# Engineering an antibody Fv against a TUDOR domain-containing protein

The target is the hypervirulence associated protein TUDOR domain-containing protein from leotiomyceta.

Target sequence (residues cited without a prefix): MPQYKEGQNVRYKPVGGPDSNTPESTGCIMSVLTEPGTQAGRNVDASESRPRYEIENQNTGKTTTIYEENILGTV

Starting Fv (heavy chain H:, light chain L:, each numbered sequentially): VH: EVQLVESGGGLVKPGGSLKLSCAASGFPIHKFVMSWVRQSPEKRLEWVATIFKTGGYTYYPDSVKGRFTISRDNAKNTLYLQMSSLRSDDTAIYYCTRKLGNGLQLGYWGQGTILTVSS VL: DIVVTQSPKFMSTSAGDRVSITCKARQDVLFNFNWYQQKPGQSPKLLIYRVGNRYTGVPDRFTGSGSGTDFTLTISSVQSEDVADYFCQQWNNMRWTFGAGTKLELK

A model of the two together, with the target as the first chain:
């Protein structure tokens, strides 16, 4: 079951794991997948137990796709 | 080319209901964030509803929450705004809008449809 | 909701003048700040997005600047076709709020 929904602002790490040295980013969730599909122009895997999020960066407008563990919380 | 055409505006008494439509062409509406924005006779702009992509999550300001419902029909490529418990301060031009892909800014606007709420 | 205060409400100027319109948000809105132009009888049109980026077709006499809470739209040399209402707009945490607008007229 996804913890986050479309339209929420979140803190996230766009690359690396949640404990990596990658700087935090803030963005808005544009879509949530719970089955395989397309996000950010890529084919991605997803499930109810491992949902995947398309996030648009608030500073740059760049879109990426990540698993829920890379989302650090709502803003 | 992207086009948004609103319809369904009119004169309604306070407490009444009305449903606005926005016919979209040039893009599938379920793949974009869509909003309704209204403009009062004093020219003030106010956001009143947003619907997100395929998940269809909806958001409203407190001024209309519980009275207005945004929805869509993907087969007809049409966005709706169901309004109830209308008040005189809901009088406005209602615009259908679509978000651009580089932020939550409103890049496409329809021509608007006029709602007048008057006794 | 984040209140956005826009000034001035009215501006009467001469062609060729440099003018500035300001908006203040009560809270930091980062880069989620846009400007719209509305000519008489028309719908609003996006002018500037994410503070300083001109939308397609917008002349480079329009410049957006600012950060955090204070934002400015500058027109370096006003033309007759710039007679319009101008609105700033922020979005943060699914809250879109607009400034009250500035009416630009030529003398």
């Amino acid at each position: 079951m996804p913890q986050y929904k479309e339209g929420q602002n979140v803190r996230y790490k766009p690359v690396g794991g949640p404990d990596s040295n990658t700087p935090e980013s803030t963005g808005c969730i544009m879509s949530v997948l719970t089955e395989p599909g397309t996000q950010a122009g890529r084919n991605v895997d997803a499930s109810e137990s491992r949902p995947r999020y398309e996030i648009e960066n608030q500073n740059t407008g760049k879109t990426t796709t990540i698993y829920e563990e890379n989302i650090l919380g709502t803003v | 080319e992207v086009q948004l055409v609103e319809s369904g505006g009119g004169l309604v008494k306070p407490g009444g209901s009305l449903k606005l439509s926005c016919a979209a062409s040039g893009f599938p509406i379920h793949k974009f964030v869509m909003s309704w924005v209204r403009q009062s006779p004093e020219k003030r702009l106010e956001w009143v509803a947003t619907i997100f992509k395929t998940g269809g999550y909806t958001y409203y300001p407190d001024s209309v929450k519980g009275r207005f419902t945004i929805s869509r029909d993907n087969a007809k490529n049409t966005l709706y705004l169901q309004m109830s418990s209308l008040r005189s301060d809901d009088t406005a031009i209602y615009y259908c809008t679509r978000k651009l892909g580089n932020g939550l800014q409103l890049g496409y606007w329809g021509q608007g449809t006029i709602l007048t709420v008057s006794s | 909701d984040i209140v956005v205060t826009q000034s001035p409400k009215f501006m009467s100027t001469s062609a060729g003048d440099r003018v500035s319109i300001t908006c203040k948000a009560r809270q930091d809105v980062l880069f989620n700040f846009n400007w719209y132009q509305q000519k008489p009888g028309q719908s609003p049109k996006l002018l500037i997005y994410r503070v300083g980026n001109r939308y397609t077709g917008v002349p480079d006499r329009f410049t957006g600047s600012g950060s955090g809470t204070d934002f400015t739209l500058t027109i370096s040399s006003v033309q007759s076709e710039d007679v319009a209402d101008y609105f700033c707009q922020q979005w943060n945490n699914m809250r879109w709020t607009f400034g009250a607008g500035t009416k630009l007229e030529l003398k």

Every structure and every change in binding described here is computed, not measured.

## Variant 1

Following H:G55P/H:K99R, the complex shows greatly impaired predicted binding. In the starting design, the H:G55 backbone hydrogen-bonds to target E6, while H:K99 lies against M30 and forms a salt bridge with E56. The variant cannot be placed reliably on the target. Proline may distort CDR-H2, or arginine may fit poorly, but their effects cannot be separated. The starting design remains the running best.

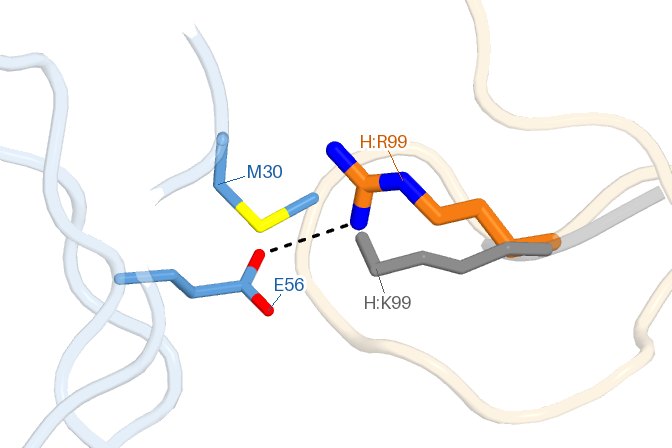
H:K99R beside target M30 and E56, with the old side chain gray, the new one orange and target residues blue. Each close-up shows one of several predicted models, with close polar atoms joined by dashes; the discussion ignores those that don't recur across predictions.

## Variant 2

The predicted consequence of L:L30G/L:W91F is a gain in binding. Glycine gives up the leucine's contact with Q58, and neither aromatic residue at L:91 touches the target consistently. New backbone hydrogen bonds link H:N102 to E56 and L:N92 to Q58, and H:K53 meets S31. The contacts of L:F31 with N59 and L:N93 with N9 fade. Smaller side chains may let the loops settle differently, though neither replacement can be credited alone. Both are carried forward.

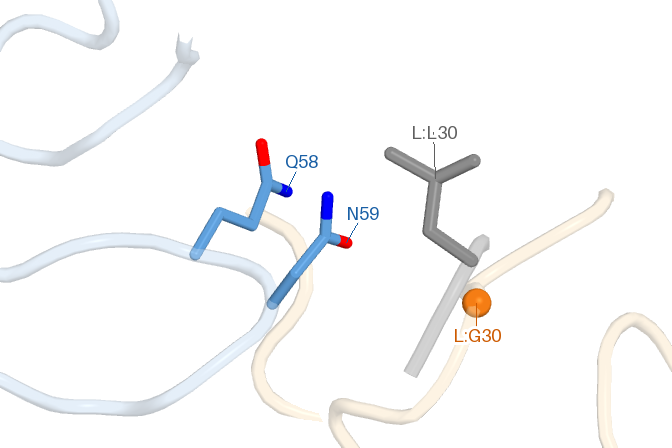
L:L30G beside target Q58 and N59.

## Variant 3

For H:T54S/H:Y57T/L:N32S/L:N92S, the computed verdict is a gain. H:S54 keeps a backbone hydrogen bond to E6 and adds one from its side chain. H:T57 also bonds to E6, where tyrosine only rested against K5 and E6. Small hydroxyl groups suit a carboxylate and may offset the lost backbone bonds from H:G55 and H:G56.

L:S92 bonds through its backbone to N9, whereas asparagine bonded to Q58, and L:32 still only grazes Q58. Elsewhere, L:R50 gains a salt bridge with E56, H:L104 meets M30, and H:K53 leaves S31. All four replacements enter the running best and share the credit.

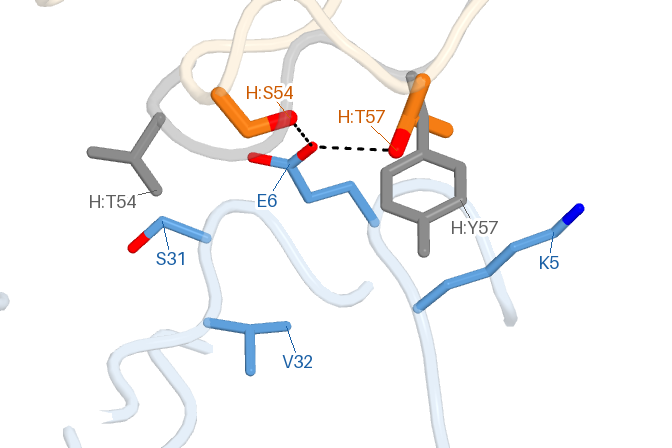
H:Y57T/H:T54S with target K5, E6, S31 and V32.

## Variant 4

After H:V33L/H:K53R/L:R50N/L:N93T, predicted binding is far worse than that of the running best. H:L33 makes fuller contact with M30, H:R53 preserves the salt bridge to E54, and L:93 stays marginal. L:N50 bonds to the backbone of Q58 and N59 but lacks the arginine's salt bridge to E56 and its contact with G61. The lost charge pair is a plausible cause, and the variant is discarded.

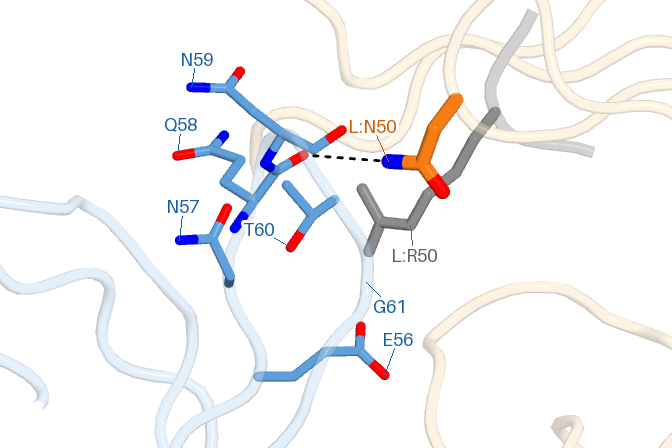
L:R50N beside target residues E56 through G61.

## Variant 5

With L:M94G, the binder is expected to bind much less tightly. Methionine lies against target G7, whereas glycine makes no lasting contact. Because G7 has no side chain, the binder probably needs a long one to cover the backbone there. Glycine may also loosen CDR-L3. L:M94 stays.

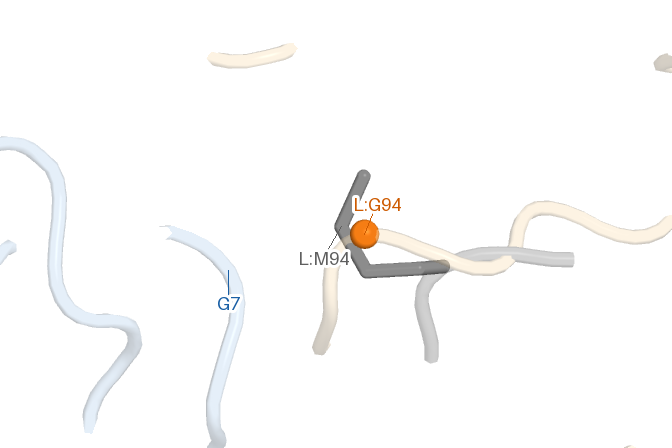
L:M94G beside target G7.

## Variant 6

H:K53H/H:N102L/H:L104F/L:R50N is predicted to be strongly detrimental relative to the running best. Histidine loses the salt bridge to E54, and L:N50 retains none of the arginine's contacts. H:L102 slips away from T63, while H:F104 covers C28 and M30 as leucine did. H:K99 pairs with E56, but this apparently cannot make up for the losses. None of the replacements is kept.

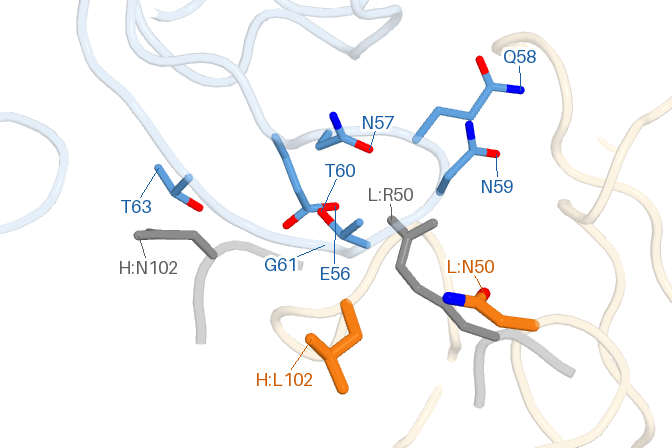
L:R50N/H:N102L with target E56 through G61 and T63.

## Variant 7

Following H:S54P/H:L104I/L:R50N/L:N93D, the modelled complex shows severely impaired binding. Proline, which has neither a hydroxyl nor a backbone NH, loses the serine's bonds to E6 and touches S31 instead. H:I104 leaves C28 and M30, L:N50 only brushes Q58, and L:D93 remains peripheral. H:K99 again pairs with E56, but several other attachments fail together, so blame cannot be assigned. The running best stands.

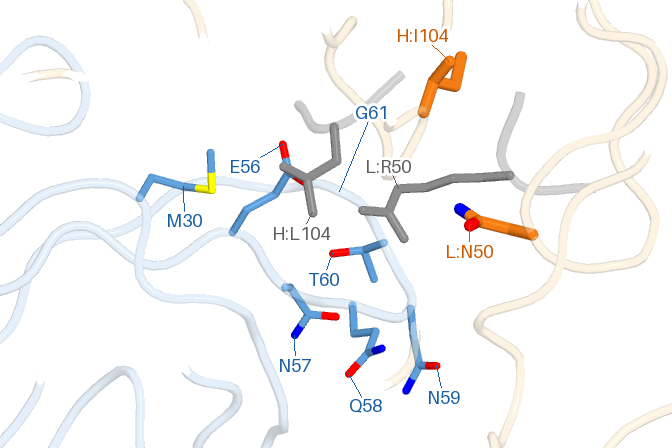
L:R50N/H:L104I with target M30 and E56 through G61.

## Variant 8

The computed consequence of H:N102Y/L:R50N is a large loss of binding. Tyrosine only skims T63, against which asparagine rested. L:N50 gives up the salt bridge to E56, the bond to the Q58 backbone and the contact with G61. L:R50N is common to variants 4, 6, 7 and 8, which suggests that the arginine's reach and charge matter, although none of them isolates it. Neither replacement is adopted.

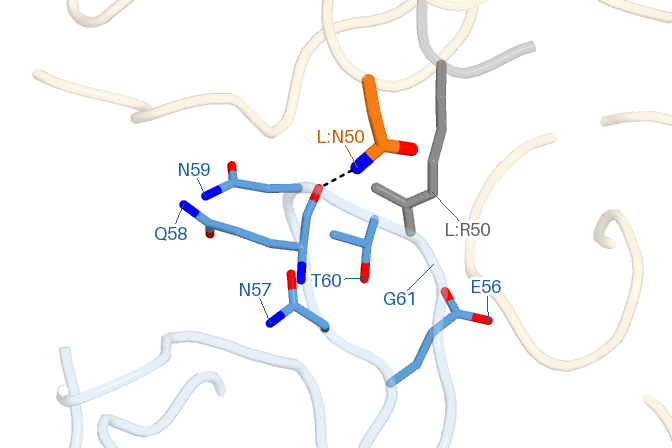
L:R50N with the target segment from E56 to G61.

## Variant 9

For H:F52G/H:K53S/H:T57H/L:N93D, the predicted verdict is a heavy loss. In the running best, H:F52 spans E6, G7 and M30, H:K53 pairs with E54, and H:T57 bonds to E6. No dependable binding arrangement emerges for the variant, so its contacts are unknown. Stripping both a ring and a charge from CDR-H2 plausibly removes a main anchor. The variant is set aside.

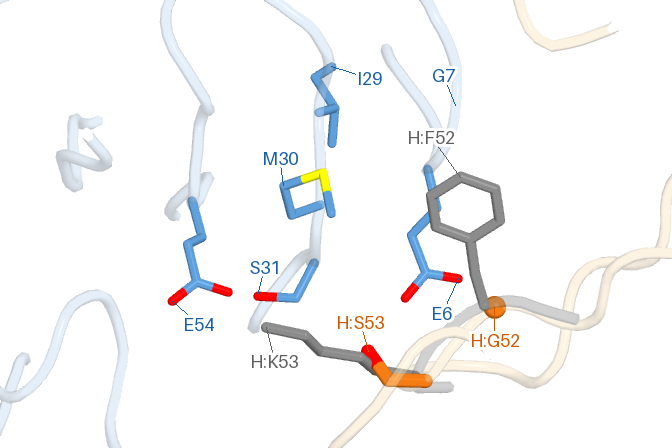
H:K53S/H:F52G laid onto the earlier design's pose, with target E6, G7, I29, M30, S31 and E54.

## Variant 10

After H:N102V, predicted binding is about on par with that of the running best. Valine makes less contact with T63 than asparagine does, while L:R50 picks up T60. The asparagine side chain therefore seems dispensable, but valine offers no clear advantage and is not kept.

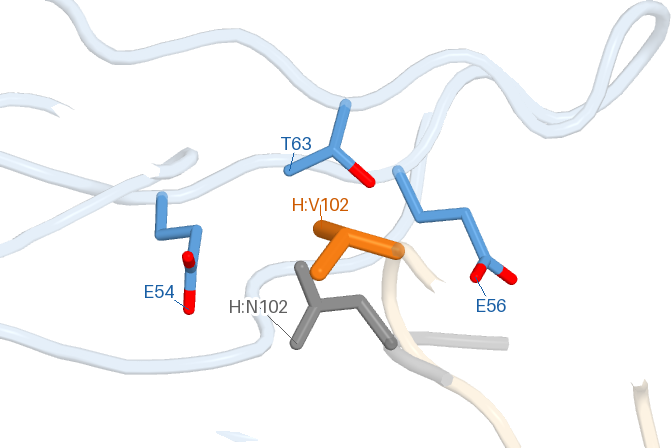
H:N102V with target E54, E56 and T63.

## Variant 11

With H:I29F/L:F31K, the binder is expected to bind less tightly. H:29 has no stable target contact before or after, and L:31 only grazes N59 in either form, so direct contacts do not explain the result. Elsewhere, L:S32 bonds to the Q58 backbone and L:R50 meets T60, but H:S54 loses its bonds to E6, suggesting a costly indirect shift. The running best is unchanged.

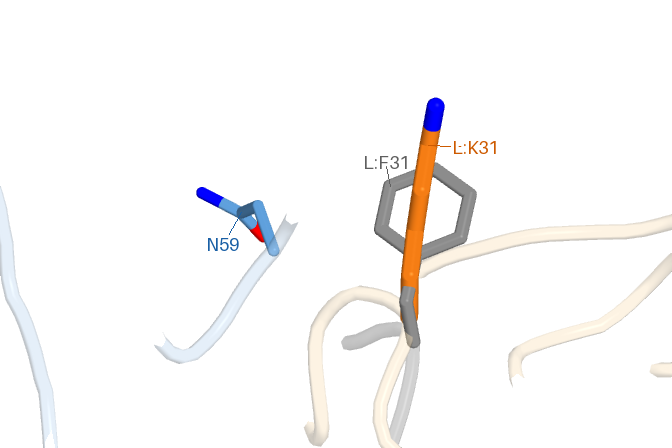
L:F31K beside target N59.

## Variant 12

H:F52Y/H:T57N/H:N102T/H:G103K is predicted to be highly detrimental to binding. H:Y52 preserves the ring's contacts, H:N57 still bonds to E6, and H:T102 only brushes T63. H:K103, however, loses the backbone hydrogen bond that glycine made to E56. Glycine may permit a close approach that lysine cannot, though the accompanying replacements leave this uncertain. The variant is dropped.

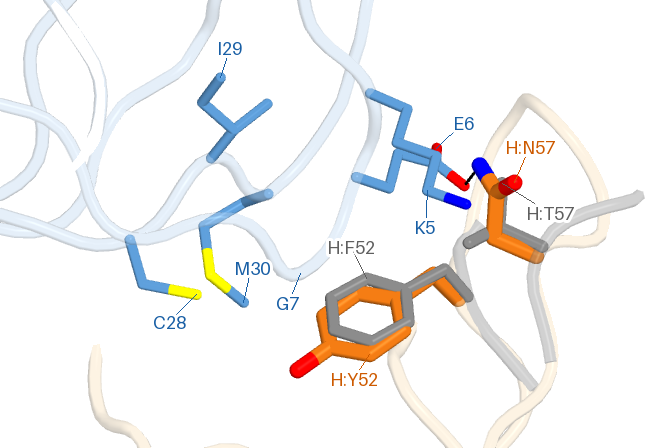
H:F52Y/H:T57N with target K5, E6, G7, C28, I29 and M30.

## Variant 13

Following H:G56S, the complex shows improved predicted binding. Neither glycine nor serine holds a contact with the target here, so the effect appears indirect. H:K99 regains its salt bridge with E56, and L:R50 adds contact with T60. Serine may restrain CDR-H2, but the contacts do not reveal a mechanism. H:G56S joins the running best.

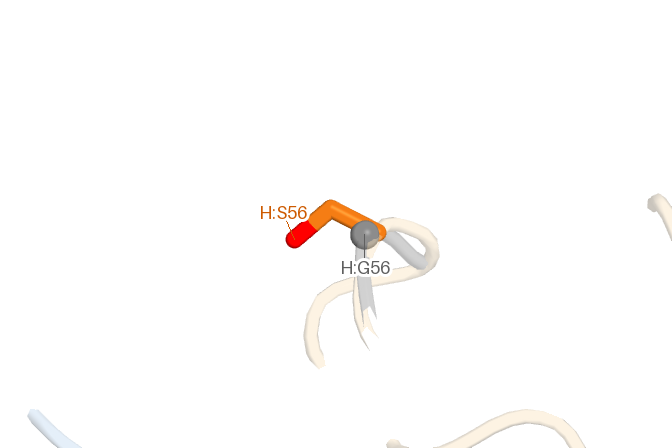
H:G56S, with no target residue near enough to be drawn.

## Variant 14

The predicted consequence of H:F52K/L:S32H/L:S92H/L:N93S is a large loss of binding. A flexible, charged side chain replaces the ring over E6, G7 and M30, and bulkier histidines replace serines near Q58 and N9. The resulting complex is too uncertain for its contacts to be read. As in variant 9, removal of H:F52 is a reasonable but unproven cause. Nothing is carried forward.

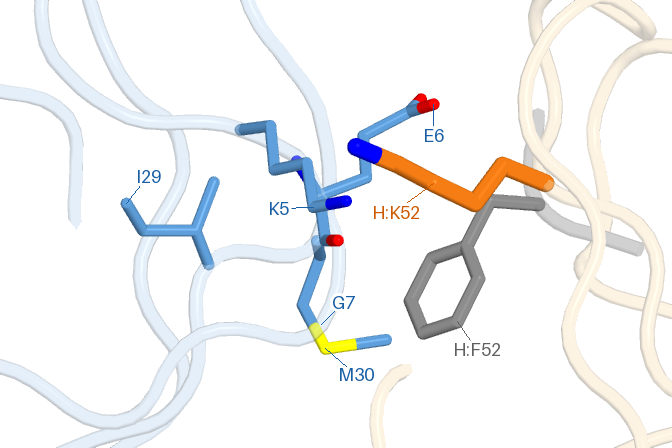
H:F52K laid onto the earlier design's pose, with target K5, E6, G7, I29 and M30.

## Variant 15

For H:K31E/L:M94G, the computed verdict is a steep loss. H:31 makes no regular target contact with either charge. L:G94 only skims G7 and C28, and L:R50 loses contact with T60. In light of variant 5, the missing methionine could account for the result, leaving the effect of H:K31E unknown. Both are discarded.

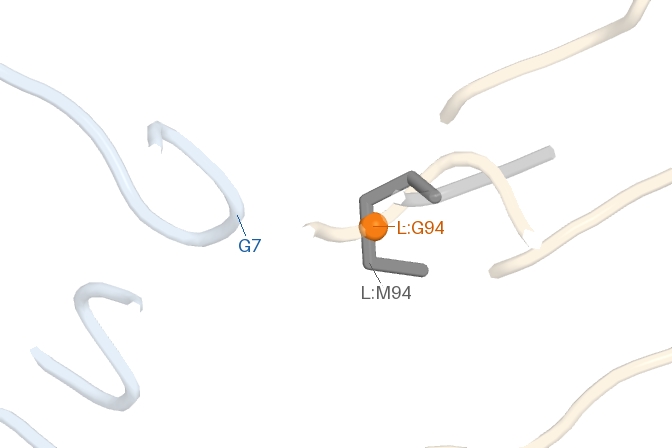
L:M94G with target G7.

## Variant 16

After L:M94G alone, predicted binding is far worse than that of the running best. Glycine loses the contact with G7 and merely brushes N9, while H:F52 comes away from M30. The methionine thus matters with or without H:G56S, perhaps partly by keeping the neighbouring heavy-chain loop seated. It is retained.

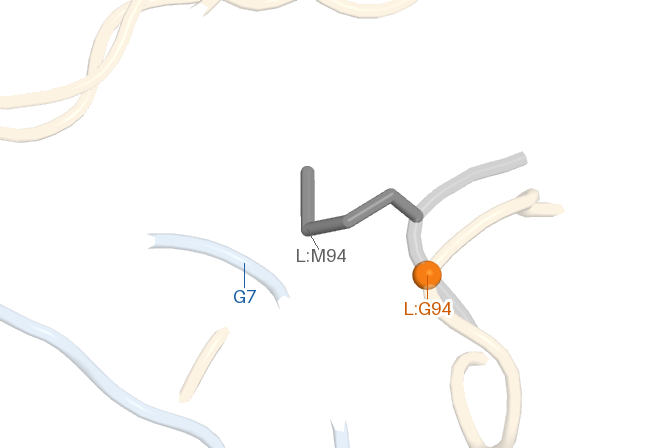
L:M94G next to target G7.

## The resulting design

Variant 13 is the best overall and is predicted to bind far better than the starting Fv, with a confidently modelled interface. It carries H:T54S/H:G56S/H:Y57T and L:L30G/L:N32S/L:W91F/L:N92S.

Final sequence: VH: EVQLVESGGGLVKPGGSLKLSCAASGFPIHKFVMSWVRQSPEKRLEWVATIFKSGSTTYYPDSVKGRFTISRDNAKNTLYLQMSSLRSDDTAIYYCTRKLGNGLQLGYWGQGTILTVSS VL: DIVVTQSPKFMSTSAGDRVSITCKARQDVGFSFNWYQQKPGQSPKLLIYRVGNRYTGVPDRFTGSGSGTDFTLTISSVQSEDVADYFCQQFSNMRWTFGAGTKLELK

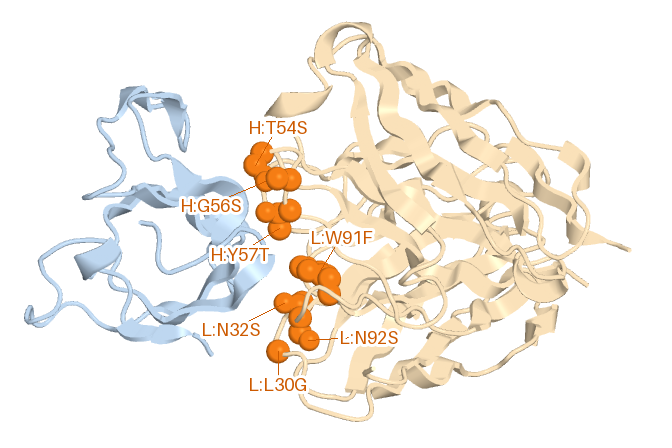
The whole final complex, with the target pale blue, the binder pale orange and side chains that differ from the start as orange spheres.

## What this target wants from a binder

The predictions favor nonpolar cover over target G7 and M30, supplied by an aromatic ring at H:52, methionine at L:94 and leucine at H:104, alongside H:Y59. The evidence is firmest for L:M94, the only one of these replaced on its own.

They also favor two ways of meeting the target's glutamates. E54 and E56 take long, positive side chains from H:K53, H:K99 and L:R50, with a backbone bond from H:G103 to E56. E6 takes hydrogen bonds from the small hydroxyl residues H:S54 and H:T57. Around this core, serine is preferred to glycine at H:56, and smaller residues at L:30, L:32, L:91 and L:92 accompany predicted gains.

The clearest replacement to avoid is glycine at L:94. Combined replacements also argue against removing the ring at H:52 or the charges at H:53 and L:50, placing proline at H:54 or H:55, and adding a long side chain at H:103.